Biochemist: The target is a tetratricopeptide repeat protein from Nocardioides sp. R-C-SC26.

Target sequence: MSRTPHRLAALTLVGALAAGVAGCADDDPAAAPAGGTSSTGAADATTTLISTGLTQIQAQDYAGAQGTFTSVLALDPSNVYAHYNLGYIAQLEGRDDEARQRYEQALASDDAFAPALFNLAILTETDDLEAAVALYRRVIEASPDDAASHVRLGYALIHLGEKTEGQEMLDRGFELNPALANAEPPTYD

Starting minibinder: MSEKEKEREILKEAVIRYVEAIKAGKKEEAKRIDRETMERVKKEGYSEEFIKHLSDLFKPLAKQ

Computed backbone of the complex, before any changes:
């Protein structure tokens, strides 16, 4: 389809992500190293591959990034960031069914992973705006100060006829990030 | 063990060893791991798709 599907640049997709603090996983430091360096080495390798994949995305080397994140899944099949970034690449390239499957895989590993919830909600708007609303509510539950999700929830609610709650969500989102008031509202065909 | 499971184990072992070598400052050891892994998978007759995947993976890791 030649038409750009959405004017999402102003309320943009959450982009490529690394683990913020790789060791932030709630590792028990009292646990003895299981099998020596192998499990620690896998975590280091996973972190390095994720960083490599992000650099490849920034360089628009999507084929390279796909291979790199697929290698992350070889080391850690449930890795939230690998599934999420593969979904993001698919979405950028217009492969929406693949993107949805990848975001759902990320959510199977972490059902409160706000970036996947947000991008999946955007994919869902055109097919089922009420389902997209439910996803945006989950983003806010996981990240109460996420301005973009408040704004998108607000516009969706207004369109569905829930004007009072919708306006409250818009007002909250614009309070959190006033620049979003300059963004073009989404359209719902 | 299936061929895909063998490929995953080779990739996992190679990447872990490579990253450990780089973090320890052992650049020549990392190059050796790359070379030996590539020689092994070519000699043992793994698919060209898997061999290309490993080659494409080691290139960006070498720039770390």
């Amino acid at each position: 389809m030649s038409r750009t599907p959405h004017r999402l640049a102003a309320l943009t997709l959450v982009g490529a992500l690394a683990a913020g603090v790789a060791g932030c996983a709630d590792d028990d430091p009292a646990a003895a190293p299981a099998g020596g360096t192998s499990s620690t080495g896998a975590a280091d390798a996973t972190t390095t591959l994720i960083s490599t994949g992000l650099t490849q995305i920034q360089a628009q080397d999507y084929a390279g990034a796909q291979g790199t994140f697929t290698s992350v899944l070889a080391l850690d099949p449930s890795n939230v960031y690998a599934h999420y970034n593969l979904g993001y690449i698919a979405q950028l390239e217009g492969r929406d069914d693949e993107a949805r499957q990848r975001y759902e895989q990320a959510l199977a590993s972490d059902d409160a992973f706000a970036p996947a919830l947000f991008n999946l909600a955007i994919l869902t708007e055109t097919d089922d705006l009420e389902a997209a609303v439910a996803l945006y509510r989950r983003v806010i539950e996981a990240s109460p100060d996420d301005a973009a999700s408040h704004v998108r929830l607000g516009y969706a609610l207004i369109h569905l006829g829930e004007k009072t709650e919708g306006q409250e969500m818009l007002d909250r989102g614009f309070e959190l990030n006033p620049a979003l008031a300059n963004a073009e509202p989404p359209t719902y065909d | 063990m299936s061929e895909k499971e063998k490929e995953r184990e080779i990739l996992k072992e190679a990447v872990i060893r490579y990253v450990e070598a780089i973090k320890a400052g052992k650049k020549e050891e990392a190059k050796r791991i790359d070379r030996e892994t590539m020689e092994r998978v070519k000699k043992e007759g793994y698919s060209e798709e898997f061999i290309k995947h490993l080659s494409d993976l080691f290139k960006p890791l070498a720039k770390q």

Structural biologist: Every structure and outcome here is a computed prediction, not a measurement.

Biochemist: The first trial is E20A, in the binder's first helix, where E20 only grazes target G41. What happens?

Structural biologist: Computed binding goes up, and E20A enters the working design. A20 makes no lasting target contact. Alanine may help by favoring the helix or by removing a negative charge near an acidic target.

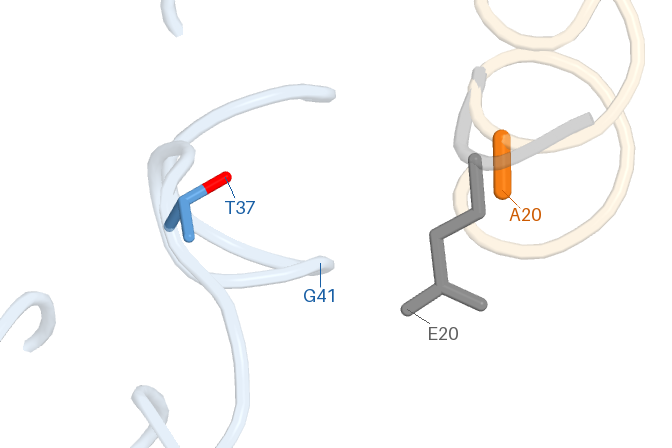
E20A near target T37 and G41, with the old side chain gray, the new one orange and target residues blue. In every panel, a dashed line is a polar contact in that particular model; only those that persist from model to model count as bonds in the text.

Biochemist: And D34E, in the binder's second helix? D34 has no consistent contact with the target.

Structural biologist: It scores above the working design and is kept. E34 makes none either, so contacts don't explain the gain. Glutamate generally suits helices better than aspartate, which might steady the fold.

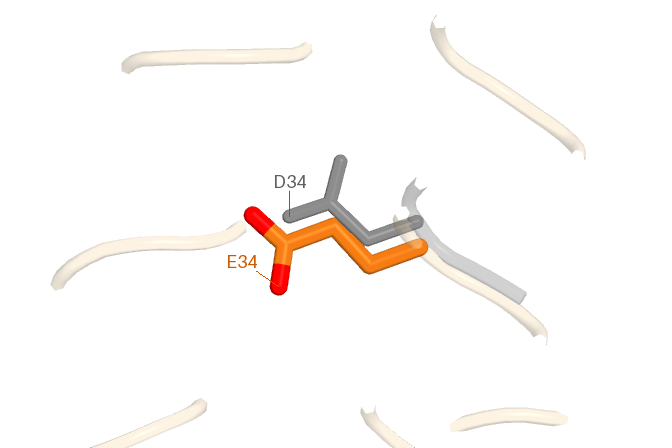
D34E, with no target residue close enough to draw.

Biochemist: In the first helix, binder I16 rests against target G41 and A42. What about I16W?

Structural biologist: It is predicted to bind far worse, so I16 stays. The binder cannot be placed with confidence. Those tiny target residues let a helix come close, probably leaving too little room for tryptophan.

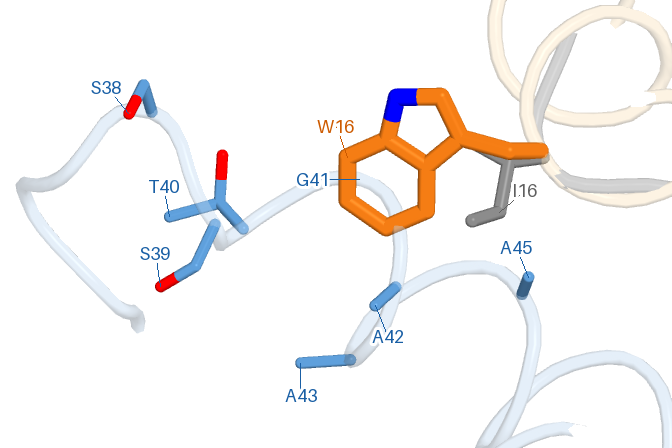
I16W laid onto the earlier design's pose, beside target residues S38 through A43 and A45.

Biochemist: Binder L57, in the third helix, lies against target L49 and S71. How does L57R fare?

Structural biologist: Computed binding drops sharply, and we keep leucine. R57 hydrogen-bonds to the backbone of target G64 and meets G67 and T68, but leaves L49. The new bond apparently cannot replace that hydrophobic contact.

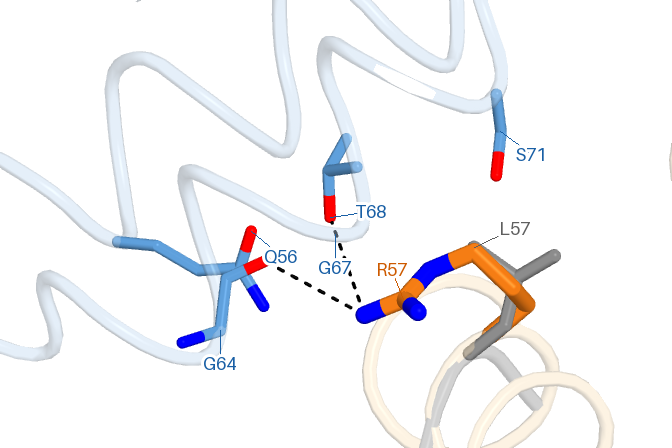
L57R, with the old binder laid onto the new pose, near target Q56, G64, G67, T68 and S71.

Biochemist: Next, I22R with P60A. Binder I22, in the first helix, makes no regular target contact, while P60, in the third, sits against target T52.

Structural biologist: The pair is predicted to boost binding, and both join the working design. R22 stays off the target, A60 just brushes target T52 and Q56, and binder Q64 now nestles against T52. Losing proline may regularize the helix, but neither mutation can be credited alone.

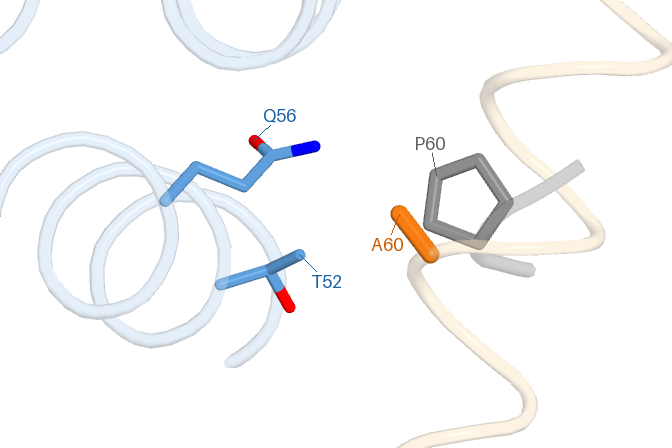
P60A beside target T52 and Q56.

Biochemist: What does I16N do to the binder's contact with target G41 and A42?

Structural biologist: We expect a much weaker binder and pass it over. N16 loses both partners and only skims target A45 and L75. A polar amide likely suits this nonpolar patch poorly, so bulk is not the only concern here.

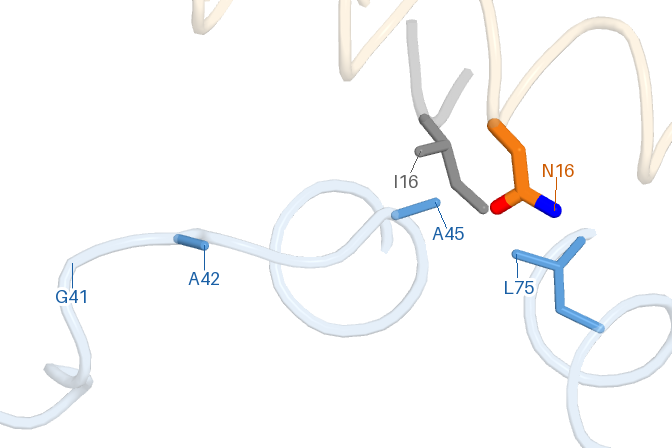
I16N among target G41, A42, A45 and L75.

Biochemist: A turn along that helix, binder V19 touches target A45 and T48. And V19E?

Structural biologist: It scores far below the working design, so valine remains. E19 keeps both contacts and even adds a hydrogen bond to target T48. Partly burying a negative charge near target D44 probably costs more than that bond returns.

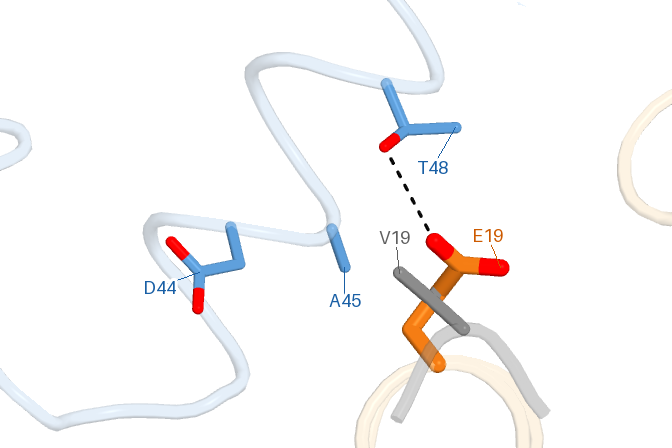
V19E with target D44, A45 and T48.

Biochemist: Now K23R with H53Q. Binder K23, in the first helix, forms a salt bridge with target D44. H53, in the third, contacts target G67 and hydrogen-bonds to S71.

Structural biologist: Computed binding goes down, and neither is kept. R23 preserves the salt bridge, whereas Q53 loses the hydrogen bond and only grazes target G67, T70 and S71. That points toward H53Q, though this trial cannot separate them.

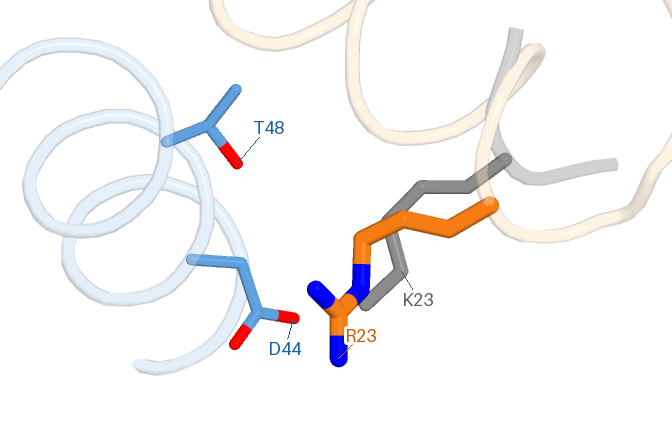
K23R near target D44 and T48.

Biochemist: Binder L11, in the first helix, leans on target S71. What comes of L11A?

Structural biologist: It is predicted to diminish binding greatly, so L11 stays. No reliable binding arrangement emerges. Alanine is probably too short to fill the space between the helices.

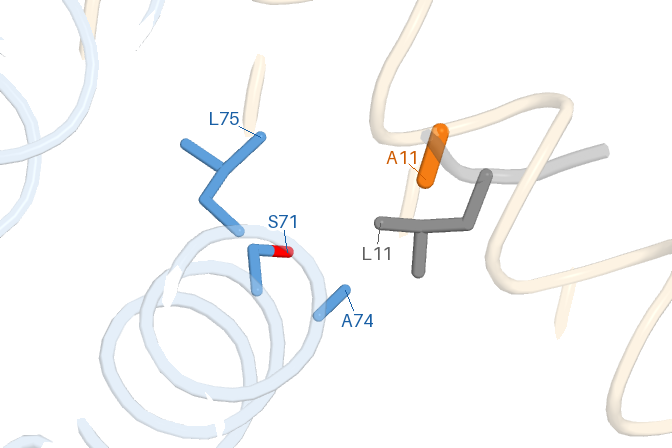
L11A near target S71, A74 and L75.

Biochemist: How about I16V with L57F? Binder I16 meets target G41 and A42, and L57 now touches target L49, T68 and S71.

Structural biologist: This variant is predicted to bind much worse and is dropped. Its placement on the target is uncertain. Both residues remain hydrophobic, which suggests shape matters too, but either mutation or both could be responsible.

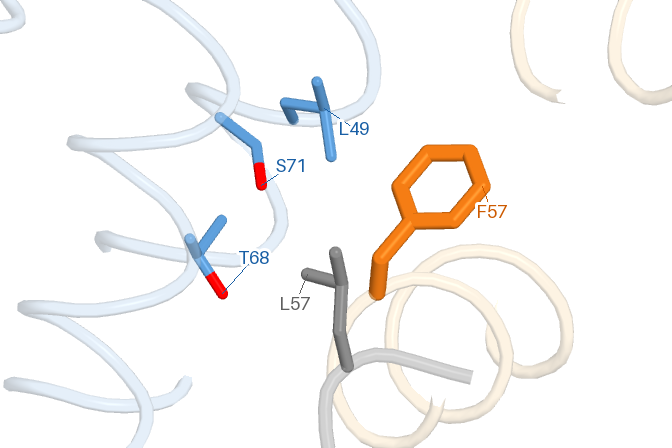
L57F with target L49, T68 and S71.

Biochemist: Then R8E with K23V, both in the first helix. Binder R8 rests on target A74, and K23 pairs with target D44.

Structural biologist: Together they score below the working design, which stays unchanged. E8 still reaches target A74, but V23 has no lasting contact. The lost salt bridge is a plausible cause, although the charge reversal at binder position 8 may contribute.

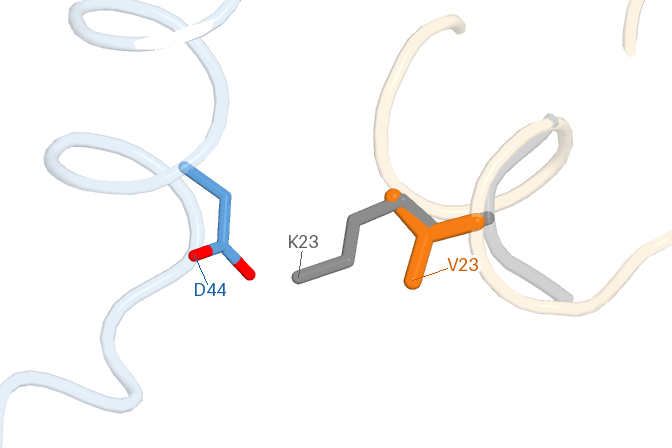
K23V near target D44.

Biochemist: Binder L61, in the third helix, also sits against target L49. What does L61Y give?

Structural biologist: Computed binding falls steeply, so leucine is retained. The prediction offers no trustworthy pose. Tyrosine's ring and hydroxyl may not fit where leucine does.

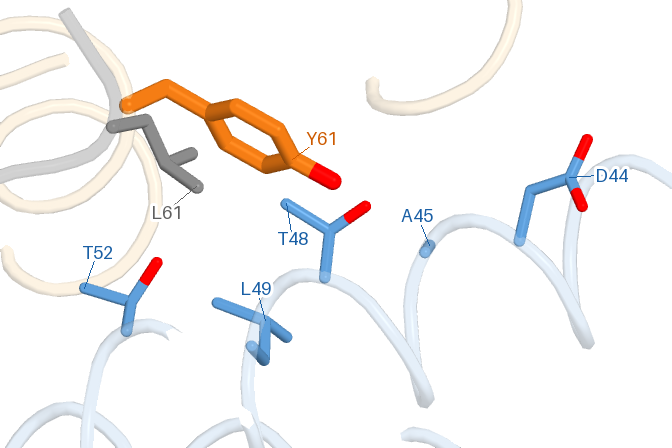
L61Y with target D44, A45, T48, L49 and T52.

Biochemist: And H53E, replacing the binder histidine that touches target G67 and hydrogen-bonds to S71?

Structural biologist: It is expected to be a weaker binder, so H53 stays. E53 loses both interactions and merely brushes target S71. As with glutamine, a flexible polar chain seems unable to reproduce the ring's fit.

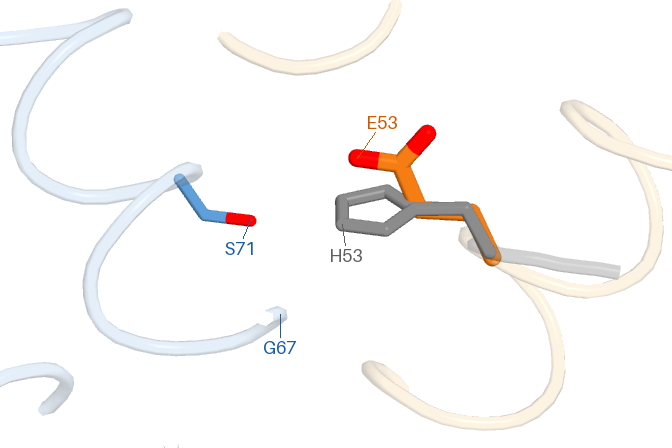
H53E beside target G67 and S71.

Biochemist: Binder A60 lightly touches target T52 and Q56. What about A60H?

Structural biologist: It scores well below the working design, and alanine remains. H60 makes fuller contact with target Q56 but no longer touches T52. Proline and alanine are both compact, so the larger ring may crowd this edge.

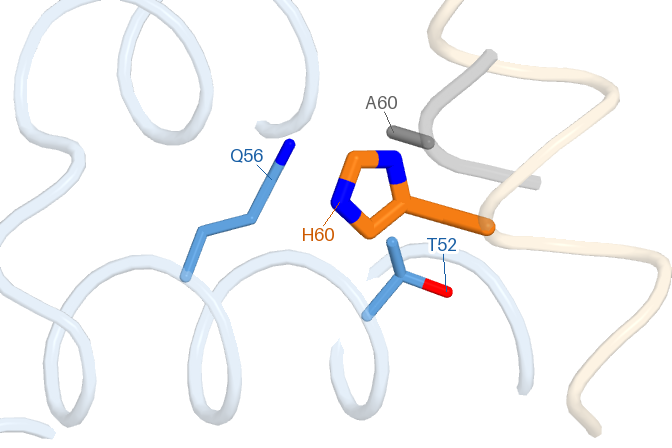
A60H beside target T52 and Q56.

Biochemist: Take L11R with Q64Y. Binder L11 contacts target S71, and Q64, in the terminal loop, lies against target T52 and hydrogen-bonds to it.

Structural biologist: They are predicted to diminish binding sharply, and neither is carried forward. The binder adopts a different pose, with R11 against target G67 and Y64 against target D44 and A45. Disturbing both ends of the interface may explain the shift, but their separate effects are unknown.

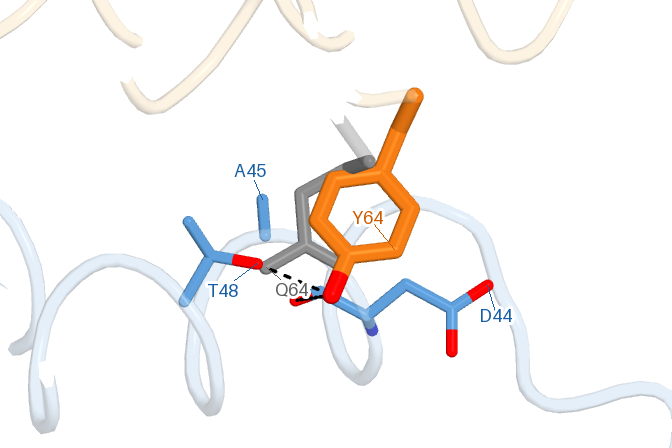
Q64Y, with the old binder laid onto the new pose, near target D44, A45 and T48.

Biochemist: Which design comes out best overall?

Structural biologist: The one carrying E20A, D34E, I22R and P60A. It is predicted to bind far better than the start, with a confidently modelled interface, although none of the four new side chains makes a firm target contact.

Final sequence: MSEKEKEREILKEAVIRYVAARKAGKKEEAKRIERETMERVKKEGYSEEFIKHLSDLFKALAKQ

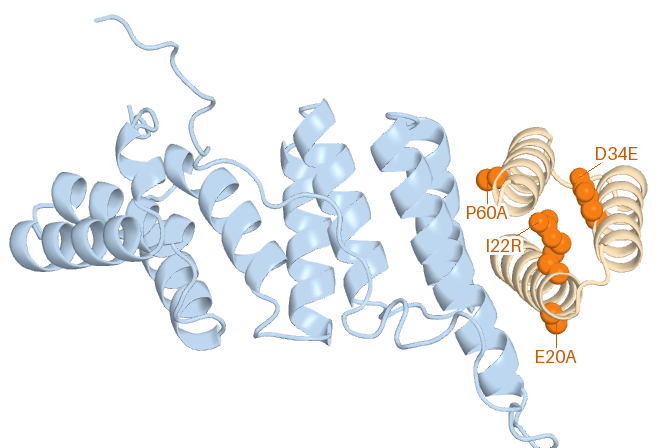
The final complex, with the target pale blue, the binder pale orange and side chains that differ from the start as orange spheres.

Biochemist: So what does this target want from a binder?

Structural biologist: The predictions favor medium-sized aliphatic side chains on the first and third helices: binder L11 against target S71, I16 against G41 and A42, V19 against A45 and T48, and L57 and L61 against L49. Binder V15 and K12, never varied, touch target L49 and L75 respectively, and binder R8 covers target A74.

Around that core, they favor binder H53 hydrogen-bonding to target S71, and probably a positive residue at binder position 23 for target D44 and binder Q64 for target T52. Binder position 60 seems best kept small, and helix-friendly residues outside the core may help. They disfavor aromatic bulk, charges or polar amides in the core, and shortening L11. An added hydrogen bond does not rescue predicted binding when it brings a charge into a nonpolar contact.